Researcher: Which surface does this binder cover?

Modeller: A largely hydrophobic stretch of strands and flanking helices, with polar edges, on a bacterial antibiotic biosynthesis monooxygenase. The structures and effects here are all computational, with a prediction rather than an experiment deciding each outcome.

Researcher: Here is the target: MLAVLFEVTVATPHRQRYLDLAALLRPQLDTIPGFISIKRFQSLTDSNRVLSLSWWENEHAISQWRQFEAHRMAQSEGKAQLFDGYRIHICEVVRQHEFQRSTRSEPAS

And the starting design, a 63-residue minibinder: MDPFDRLEELLRRSPGFSPEFFMFLEAFMAQMVARYAPGEDPEALQEFLDQVEEAIEEEEARQ

Predicted complex (target, then binder):
Amino acid sequence: MLAVLFEVTVATPHRQRYLDLAALLRPQLDTIPGFISIKRFQSLTDSNRVLSLSWWENEHAISQWRQFEAHRMAQSEGKAQLFDGYRIHICEVVRQHEFQRSTRSEPAS
Amino acid sequence: MDPFDRLEELLRRSPGFSPEFFMFLEAFMAQMVARYAPGEDPEALQEFLDQVEEAIEEEEARQ
Repeated sequence: MLAVLFEVTVATPHRQRYLDLAALLRPQLDTIPGFISIKRFQSLTDSNRVLSLSWWENEHAISQWRQFEAHRMAQSEGKAQLFDGYRIHICEVVRQHEFQRSTRSEPAS
Repeated sequence: MDPFDRLEELLRRSPGFSPEFFMFLEAFMAQMVARYAPGEDPEALQEFLDQVEEAIEEEEARQ
């Protein structure tokens, strides 16, 4: 199982537009073999920083990402640079531990 | 076409992205939003959208 950590800088006035665009990808993500889940988090110390955390079943699903990125960047050679910078980490889970407490109170909704 | 409207149409049209194409789109969306306001239409952005469209067509052909 792999985690993809994608950090981006998205100024607060633009954050809703980024999230709206990202929501358009969600139906397509659900169809990709090996996709598990995605969540996005905002940094508590930098309101312009968002982390996209996605979970994938196996390395094959992501192993070619660097080649794909390099190919697309080479096709834009000699053009204005779109990418100012971003950070992506592709991580293999070395150890997992999980605890959930059973709900003791009722009910609500 | 406005680049943001064009991106929305491309995202809606293309089912079955590969994981590597999805990660590219994440980076692209984030940078586009960070660098450009609605209504800006630099030639370089349309050229990147041409590449996104080409990649979607390649992905569709694999299905």

Binder Leu11 lies against target Leu21, Leu24 and Leu25. What happens to binding with L11I?

Modeller: Predicted binding stays put, so the start remains the working design. Ile11 trades Leu21 for a backbone hydrogen bond to target Gln28, perhaps an even exchange.

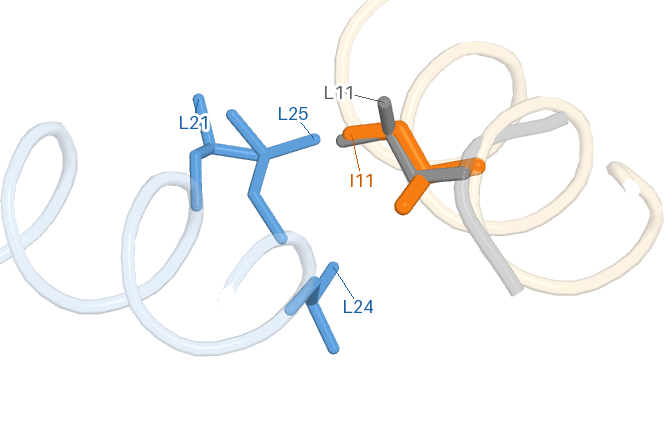
L11I beside target Leu21, Leu24 and Leu25, with the old side chain gray, the new one orange and target residues blue. Each close-up shows one of several predicted models, with close polar atoms joined by dashes; the text goes by what most predictions agree on, which may be fewer bonds.

Researcher: Binder Ser18 grazes target Ile32, Phe21 rests on Phe68, and Glu26 pairs with Arg40 and Tyr18. Are S18F, F21Q and E26K likely to reinforce the interaction?

Modeller: No, likely undermined, and severely. No reliable pose emerges. Lysine facing target Arg40 could repel it, but the mutations can't be separated.

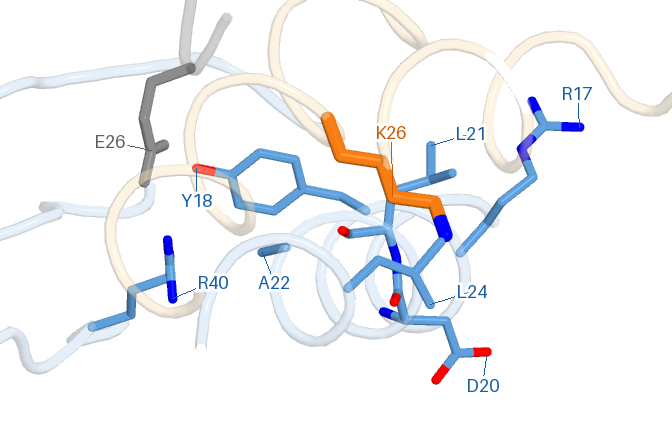
E26K laid onto the earlier design's pose, near target Tyr18 and Arg40.

Researcher: Binder Phe17 touches target Leu25, Gln28 and Ile32, and the binder's Leu25 meets the target's Leu25. Should F17Y with L25M be avoided?

Modeller: Not necessarily; the pair is predicted to be neutral, and isn't kept. Both residues loosen from target Leu25, which new contacts with target Ile62 may offset.

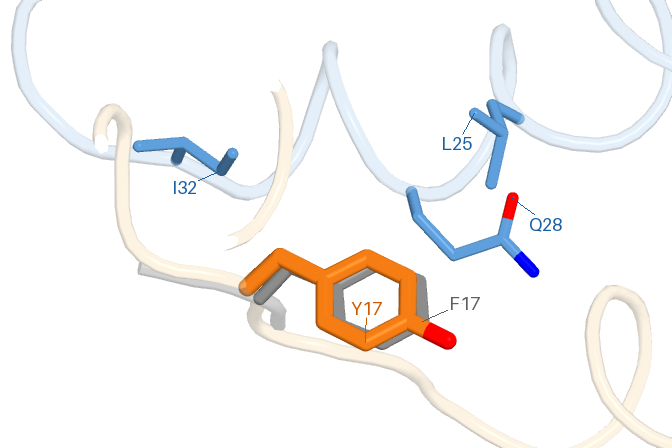
F17Y beside target Leu25, Gln28 and Ile32.

Researcher: Phe48, in the binder's third helix, covers target Ala80, Gln81 and Leu82. Would you expect F48M to help engagement?

Modeller: Yes, it should help, and it joins the working design. Met48 retains Gln81 and Leu82, while binder Glu20 and Ala30 gain contacts. A flexible side chain may let the binder settle better.

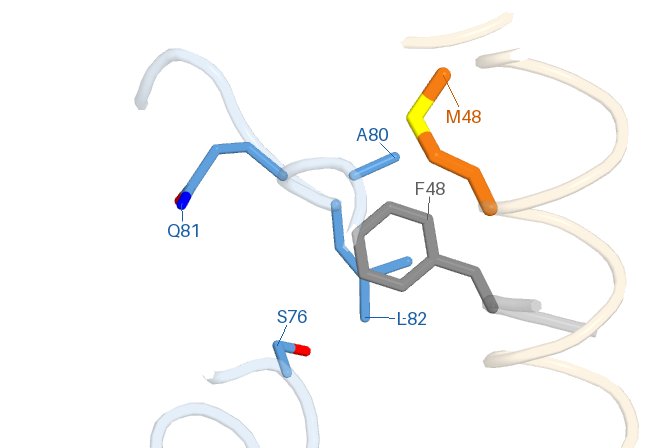
F48M beside target Ala80, Gln81 and Leu82.

Researcher: Binder Phe4 touches target Arg17 and Leu21, and Pro19 touches Ile32, Trp56 and Ala61. Would dropping F4Y with P19A mean missing a better binder?

Modeller: Yes, keep both; predicted binding improves. Tyr4 has the same partners, Ala19 retains only Trp56, and binder Glu20 gains a hydrogen bond to target Ser63's backbone. Removing proline may let the second helix adjust, though either mutation could be responsible.

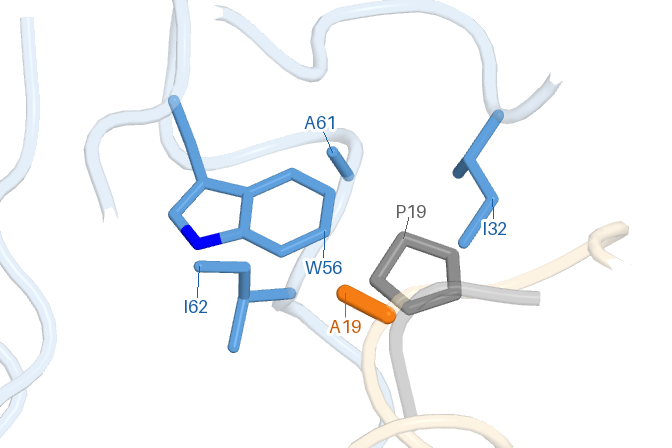
P19A beside target Ile32, Trp56 and Ala61.

Researcher: Binder Pro15 brushes target Gln28, and Gln51 hydrogen-bonds to Ser76 and the Ala80 backbone. What do P15K and Q51Y do?

Modeller: Predicted binding decreases sharply. Lys15 still only brushes Gln28, while Tyr51 shifts toward target Arg72 and Gln75, abandoning both bonds. That loss is the likelier cause.

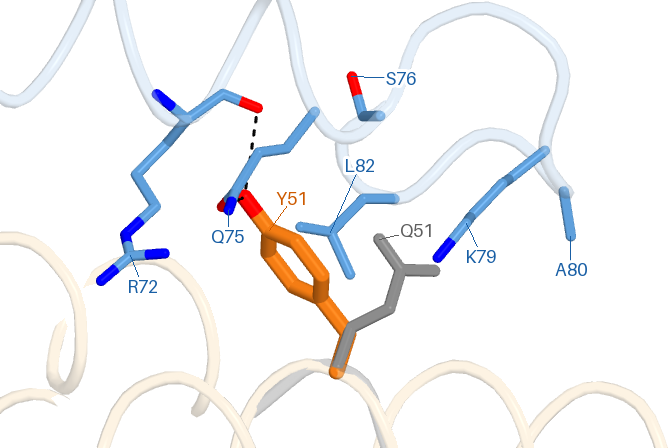
Q51Y among target Arg72, Gln75, Ser76 and Ala80.

Researcher: Binder Met23 sits against target Ile62, Trp65 and Ile88. Is M23F likely to strengthen the interaction?

Modeller: No, likely left as is, so methionine stays. The ring reaches target Val4 and Trp56 but leaves Ile62, and binder Gln51 loses target Ser76. Gains and losses may cancel.

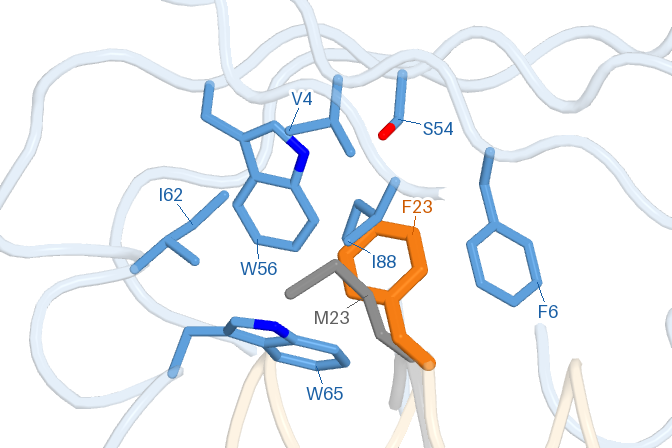
M23F among target Val4, Trp56, Ile62, Trp65 and Ile88.

Researcher: Binder Leu11 touches the three target leucines and Gln28, while Tyr36 has no steady partner. Should L11I with Y36E be avoided?

Modeller: Yes, predicted binding drops, although Glu36 forms a salt bridge with target Arg17. Ile11 loses Leu21 and Leu24. Since L11I alone was neutral earlier, I suspect Y36E, though its contacts don't show why.

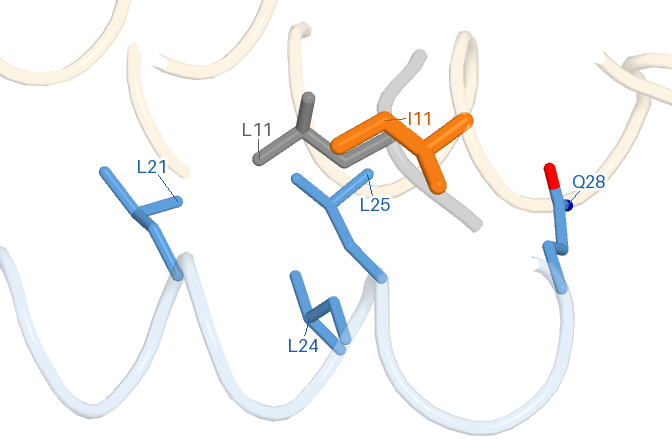
L11I beside target Leu21, Leu24, Leu25 and Gln28.

Researcher: Binder Arg12 contacts target Leu24 and Gln28, Val33 lies against His14 and Tyr18, and Glu47 skims Ala80. Would R12K, V33A and E47K help?

Modeller: No, they should hinder engagement. Lys12 and Lys47 hardly reach the target, and Ala33 keeps Tyr18 but holds His14 only through a backbone hydrogen bond. Thinner packing may contribute, as may binder Gln51 losing target Ser76.

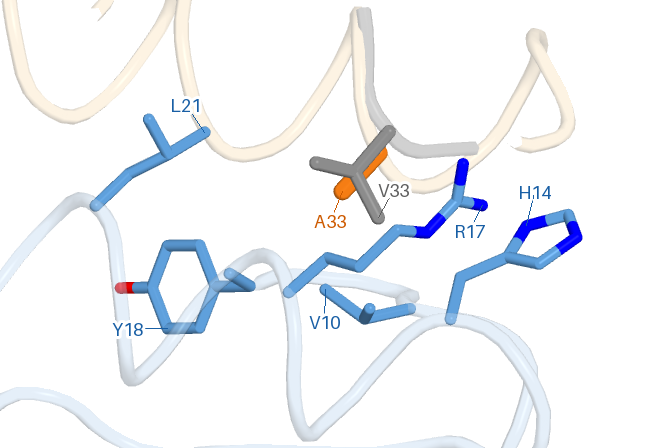
V33A beside target His14, Arg17 and Tyr18.

Researcher: Binder Glu8 touches target Leu24, and Ala19 touches Trp56. Would skipping E8R with A19K cost us a better binder?

Modeller: No, this variant is predicted to bind about the same, so it is set aside. Both contacts persist and Lys19 adds target Ala61, but binder Glu20 loses two hydrogen bonds, perhaps evening things out.

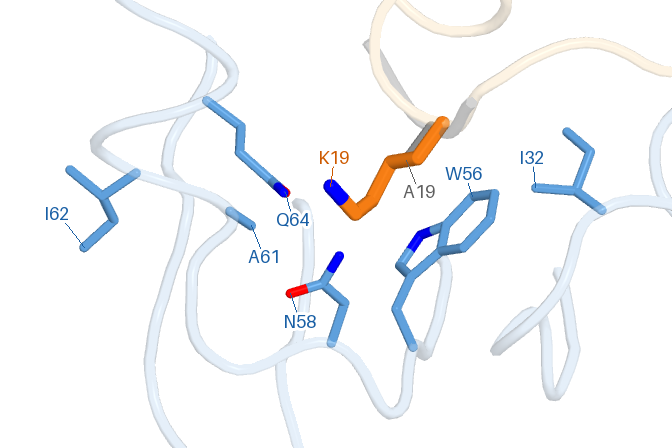
A19K beside target Trp56 and Ala61.

Researcher: Binder Glu20 hydrogen-bonds to the target backbone from Ser63 to Trp65, and Glu58 engages His71 and Arg72. What follows from E20R with E58N?

Modeller: Predicted binding decreases. Arg20 still packs there but makes none of those bonds, and Asn58 has no steady contact. Either acid could matter, since carboxylates suit both backbone NH groups and arginine.

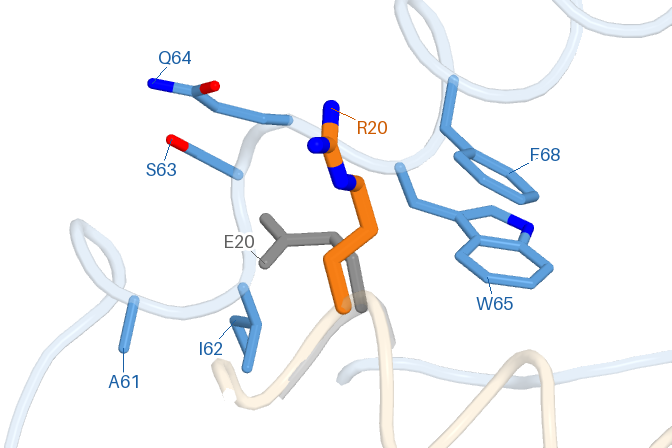
E20R beside target Ser63, Gln64, Trp65 and Phe68.

Researcher: Binder Ser14 makes a backbone hydrogen bond to target Gln28, Glu20 has those same bonds, and Gln31 bonds to the backbone of Leu82 and Asp84. Are S14T, E20G and Q31A likely to reinforce binding?

Modeller: No, likely much weakened. Thr14 keeps its bond, but Gly20 and Ala31 scarcely touch the target. Glycine removes the carboxylate and may also destabilize the helix, though blame can't be assigned here.

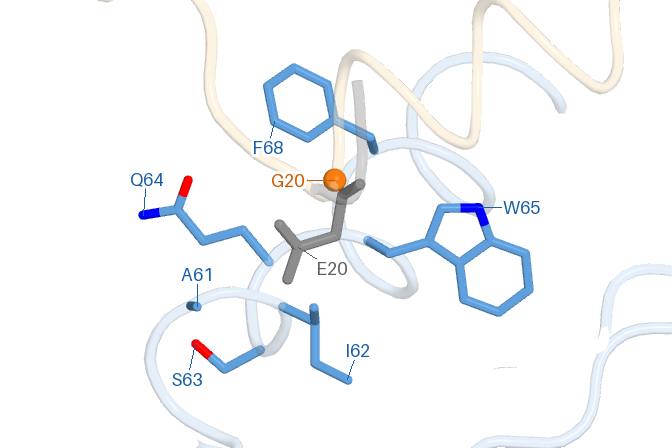
E20G beside target Gln64, Trp65 and Phe68.

Researcher: With binder Glu8 on target Leu24 and Gln31 still bonded to that backbone, should E8K with Q31A be avoided?

Modeller: No, the pair boosts predicted binding and enters the working design. Lys8 adds target Leu21, Ala31 nestles against Phe83 and Asp84, and binder Arg35 gains a hydrogen bond to Phe83's backbone. Alanine may allow a closer approach. Neither mutation is isolated, but this points toward E20G in the previous variant.

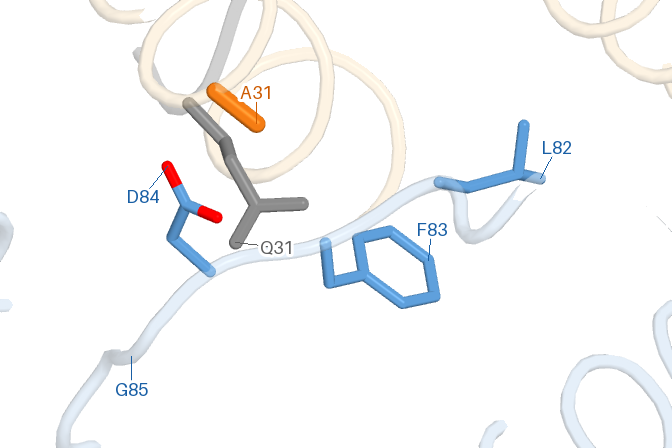
Q31A beside target Leu82, Phe83 and Asp84.

Researcher: Binder Glu20 bonds to the backbone of target Ser63 and Gln64, and Phe28 rests on Leu82. Would you expect E20F with F28L to help?

Modeller: No, it should hinder engagement badly, and no dependable pose is found. Phenylalanine cannot replace those hydrogen bonds, although F28L may contribute too.

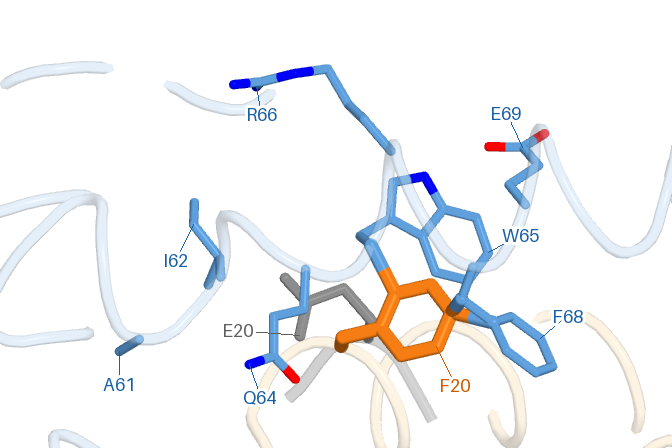
E20F near target Gln64, Trp65 and Phe68.

Researcher: Binder Leu11 meets the target leucines, Pro15 brushes Gln28, and Met23 touches Ile62, Trp65 and Ile88. Would leaving out L11I, P15K and M23F mean missing a better binder?

Modeller: Yes, keep all three; predicted binding improves. Ile11 gives up Leu21, Lys15 gains packing and a backbone hydrogen bond with Gln28, and Phe23 spans target Val4, Phe6, Trp56, Ile62 and Trp65. Binder Phe17 loses its contacts. L11I and M23F were each neutral earlier, so the gain may come from Lys15, the combination or the changed background.

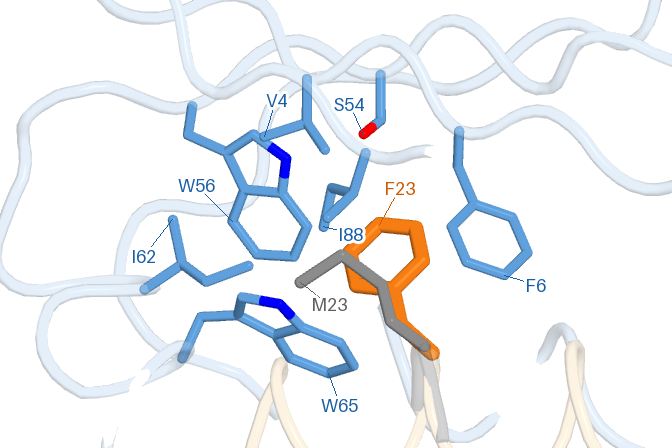
M23F among target Val4, Phe6, Trp56, Ile62 and Trp65.

Researcher: Binder Tyr4 hydrogen-bonds to target Arg17, as does Tyr36 through a backbone bond. What happens with Y4F and Y36E?

Modeller: Predicted binding decreases. Phe4 packs on Arg17 and Leu21 without the hydroxyl's bond, and Glu36 again pairs with Arg17. Binder Arg35 also loses two hydrogen bonds. The salt bridge apparently doesn't compensate.

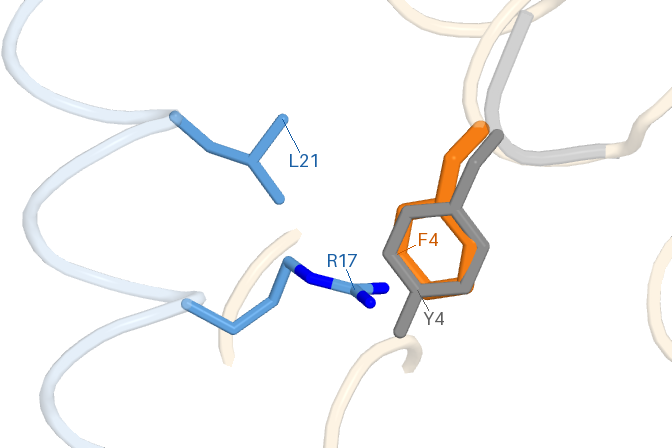
Y4F beside target Arg17 and Leu21.

Researcher: Binder Val33 fits against target His14, Arg17 and Tyr18, and Glu47 skims Ala80. Are V33L and E47F likely to reinforce the interaction?

Modeller: No, likely undermined by a wide margin. Leu33 adds target Leu21 and Phe47 packs on Ala80, but binder Ala30 loses target Val8, and Arg35 loses its bond to Phe83. Extra bulk at either position may displace the second helix.

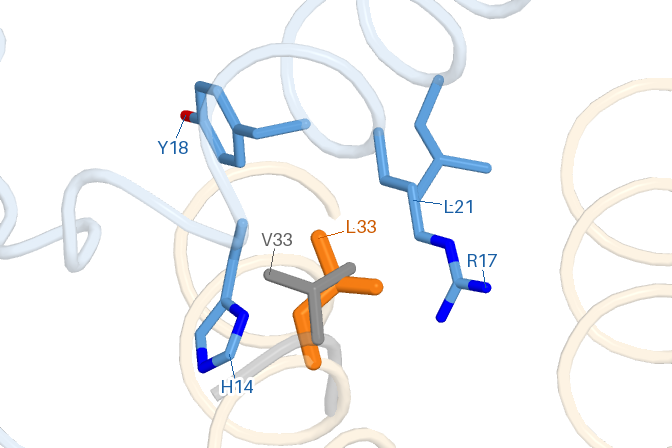
V33L among target His14, Arg17, Tyr18 and Leu21.

Researcher: Which design comes out best?

Modeller: The one carrying F4Y, E8K, L11I, P15K, P19A, M23F, Q31A and F48M. It has a confidently modelled interface and is predicted to bind far better than the start.

Its sequence is: MDPYDRLKELIRRSKGFSAEFFFFLEAFMAAMVARYAPGEDPEALQEMLDQVEEAIEEEEARQ

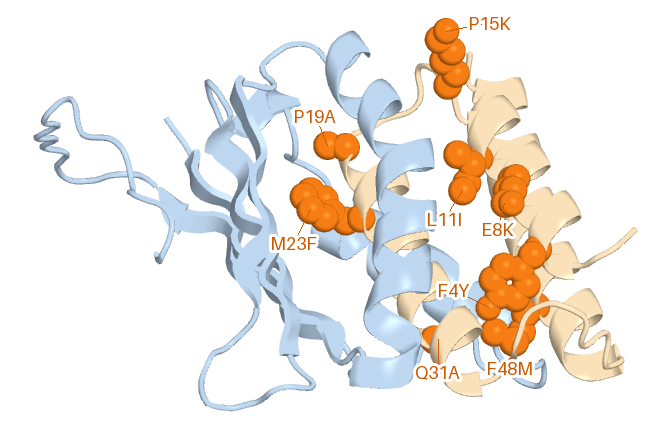
The final complex, with the target pale blue, the binder pale orange and side chains that differ from the start as orange spheres.

Researcher: So what does this target want from a binder?

Modeller: The predictions favor a hydrophobic second helix, with binder Phe22, Phe23, Phe24 and Met29 covering the target's nonpolar surface, small alanines at 19, 27, 30 and 31, and valine at 33. Binder Ile11 covers target leucines, and flexible Met48 suits target Leu82.

Around that core they favor specific polar partners: binder Glu20 for the target backbone at Ser63 and Gln64, Glu26 for Arg40, Arg35 for Asp84, Gln51 for Ser76, Glu58 for Arg72 and Tyr4 for Arg17.

They disfavor variants that replace binder Glu20, Glu26 or Gln51, change Val33 and Glu47, or put glutamate at 36. Those mutations all came with others, so individual blame is uncertain, and an added contact alone is no sign of better predicted binding.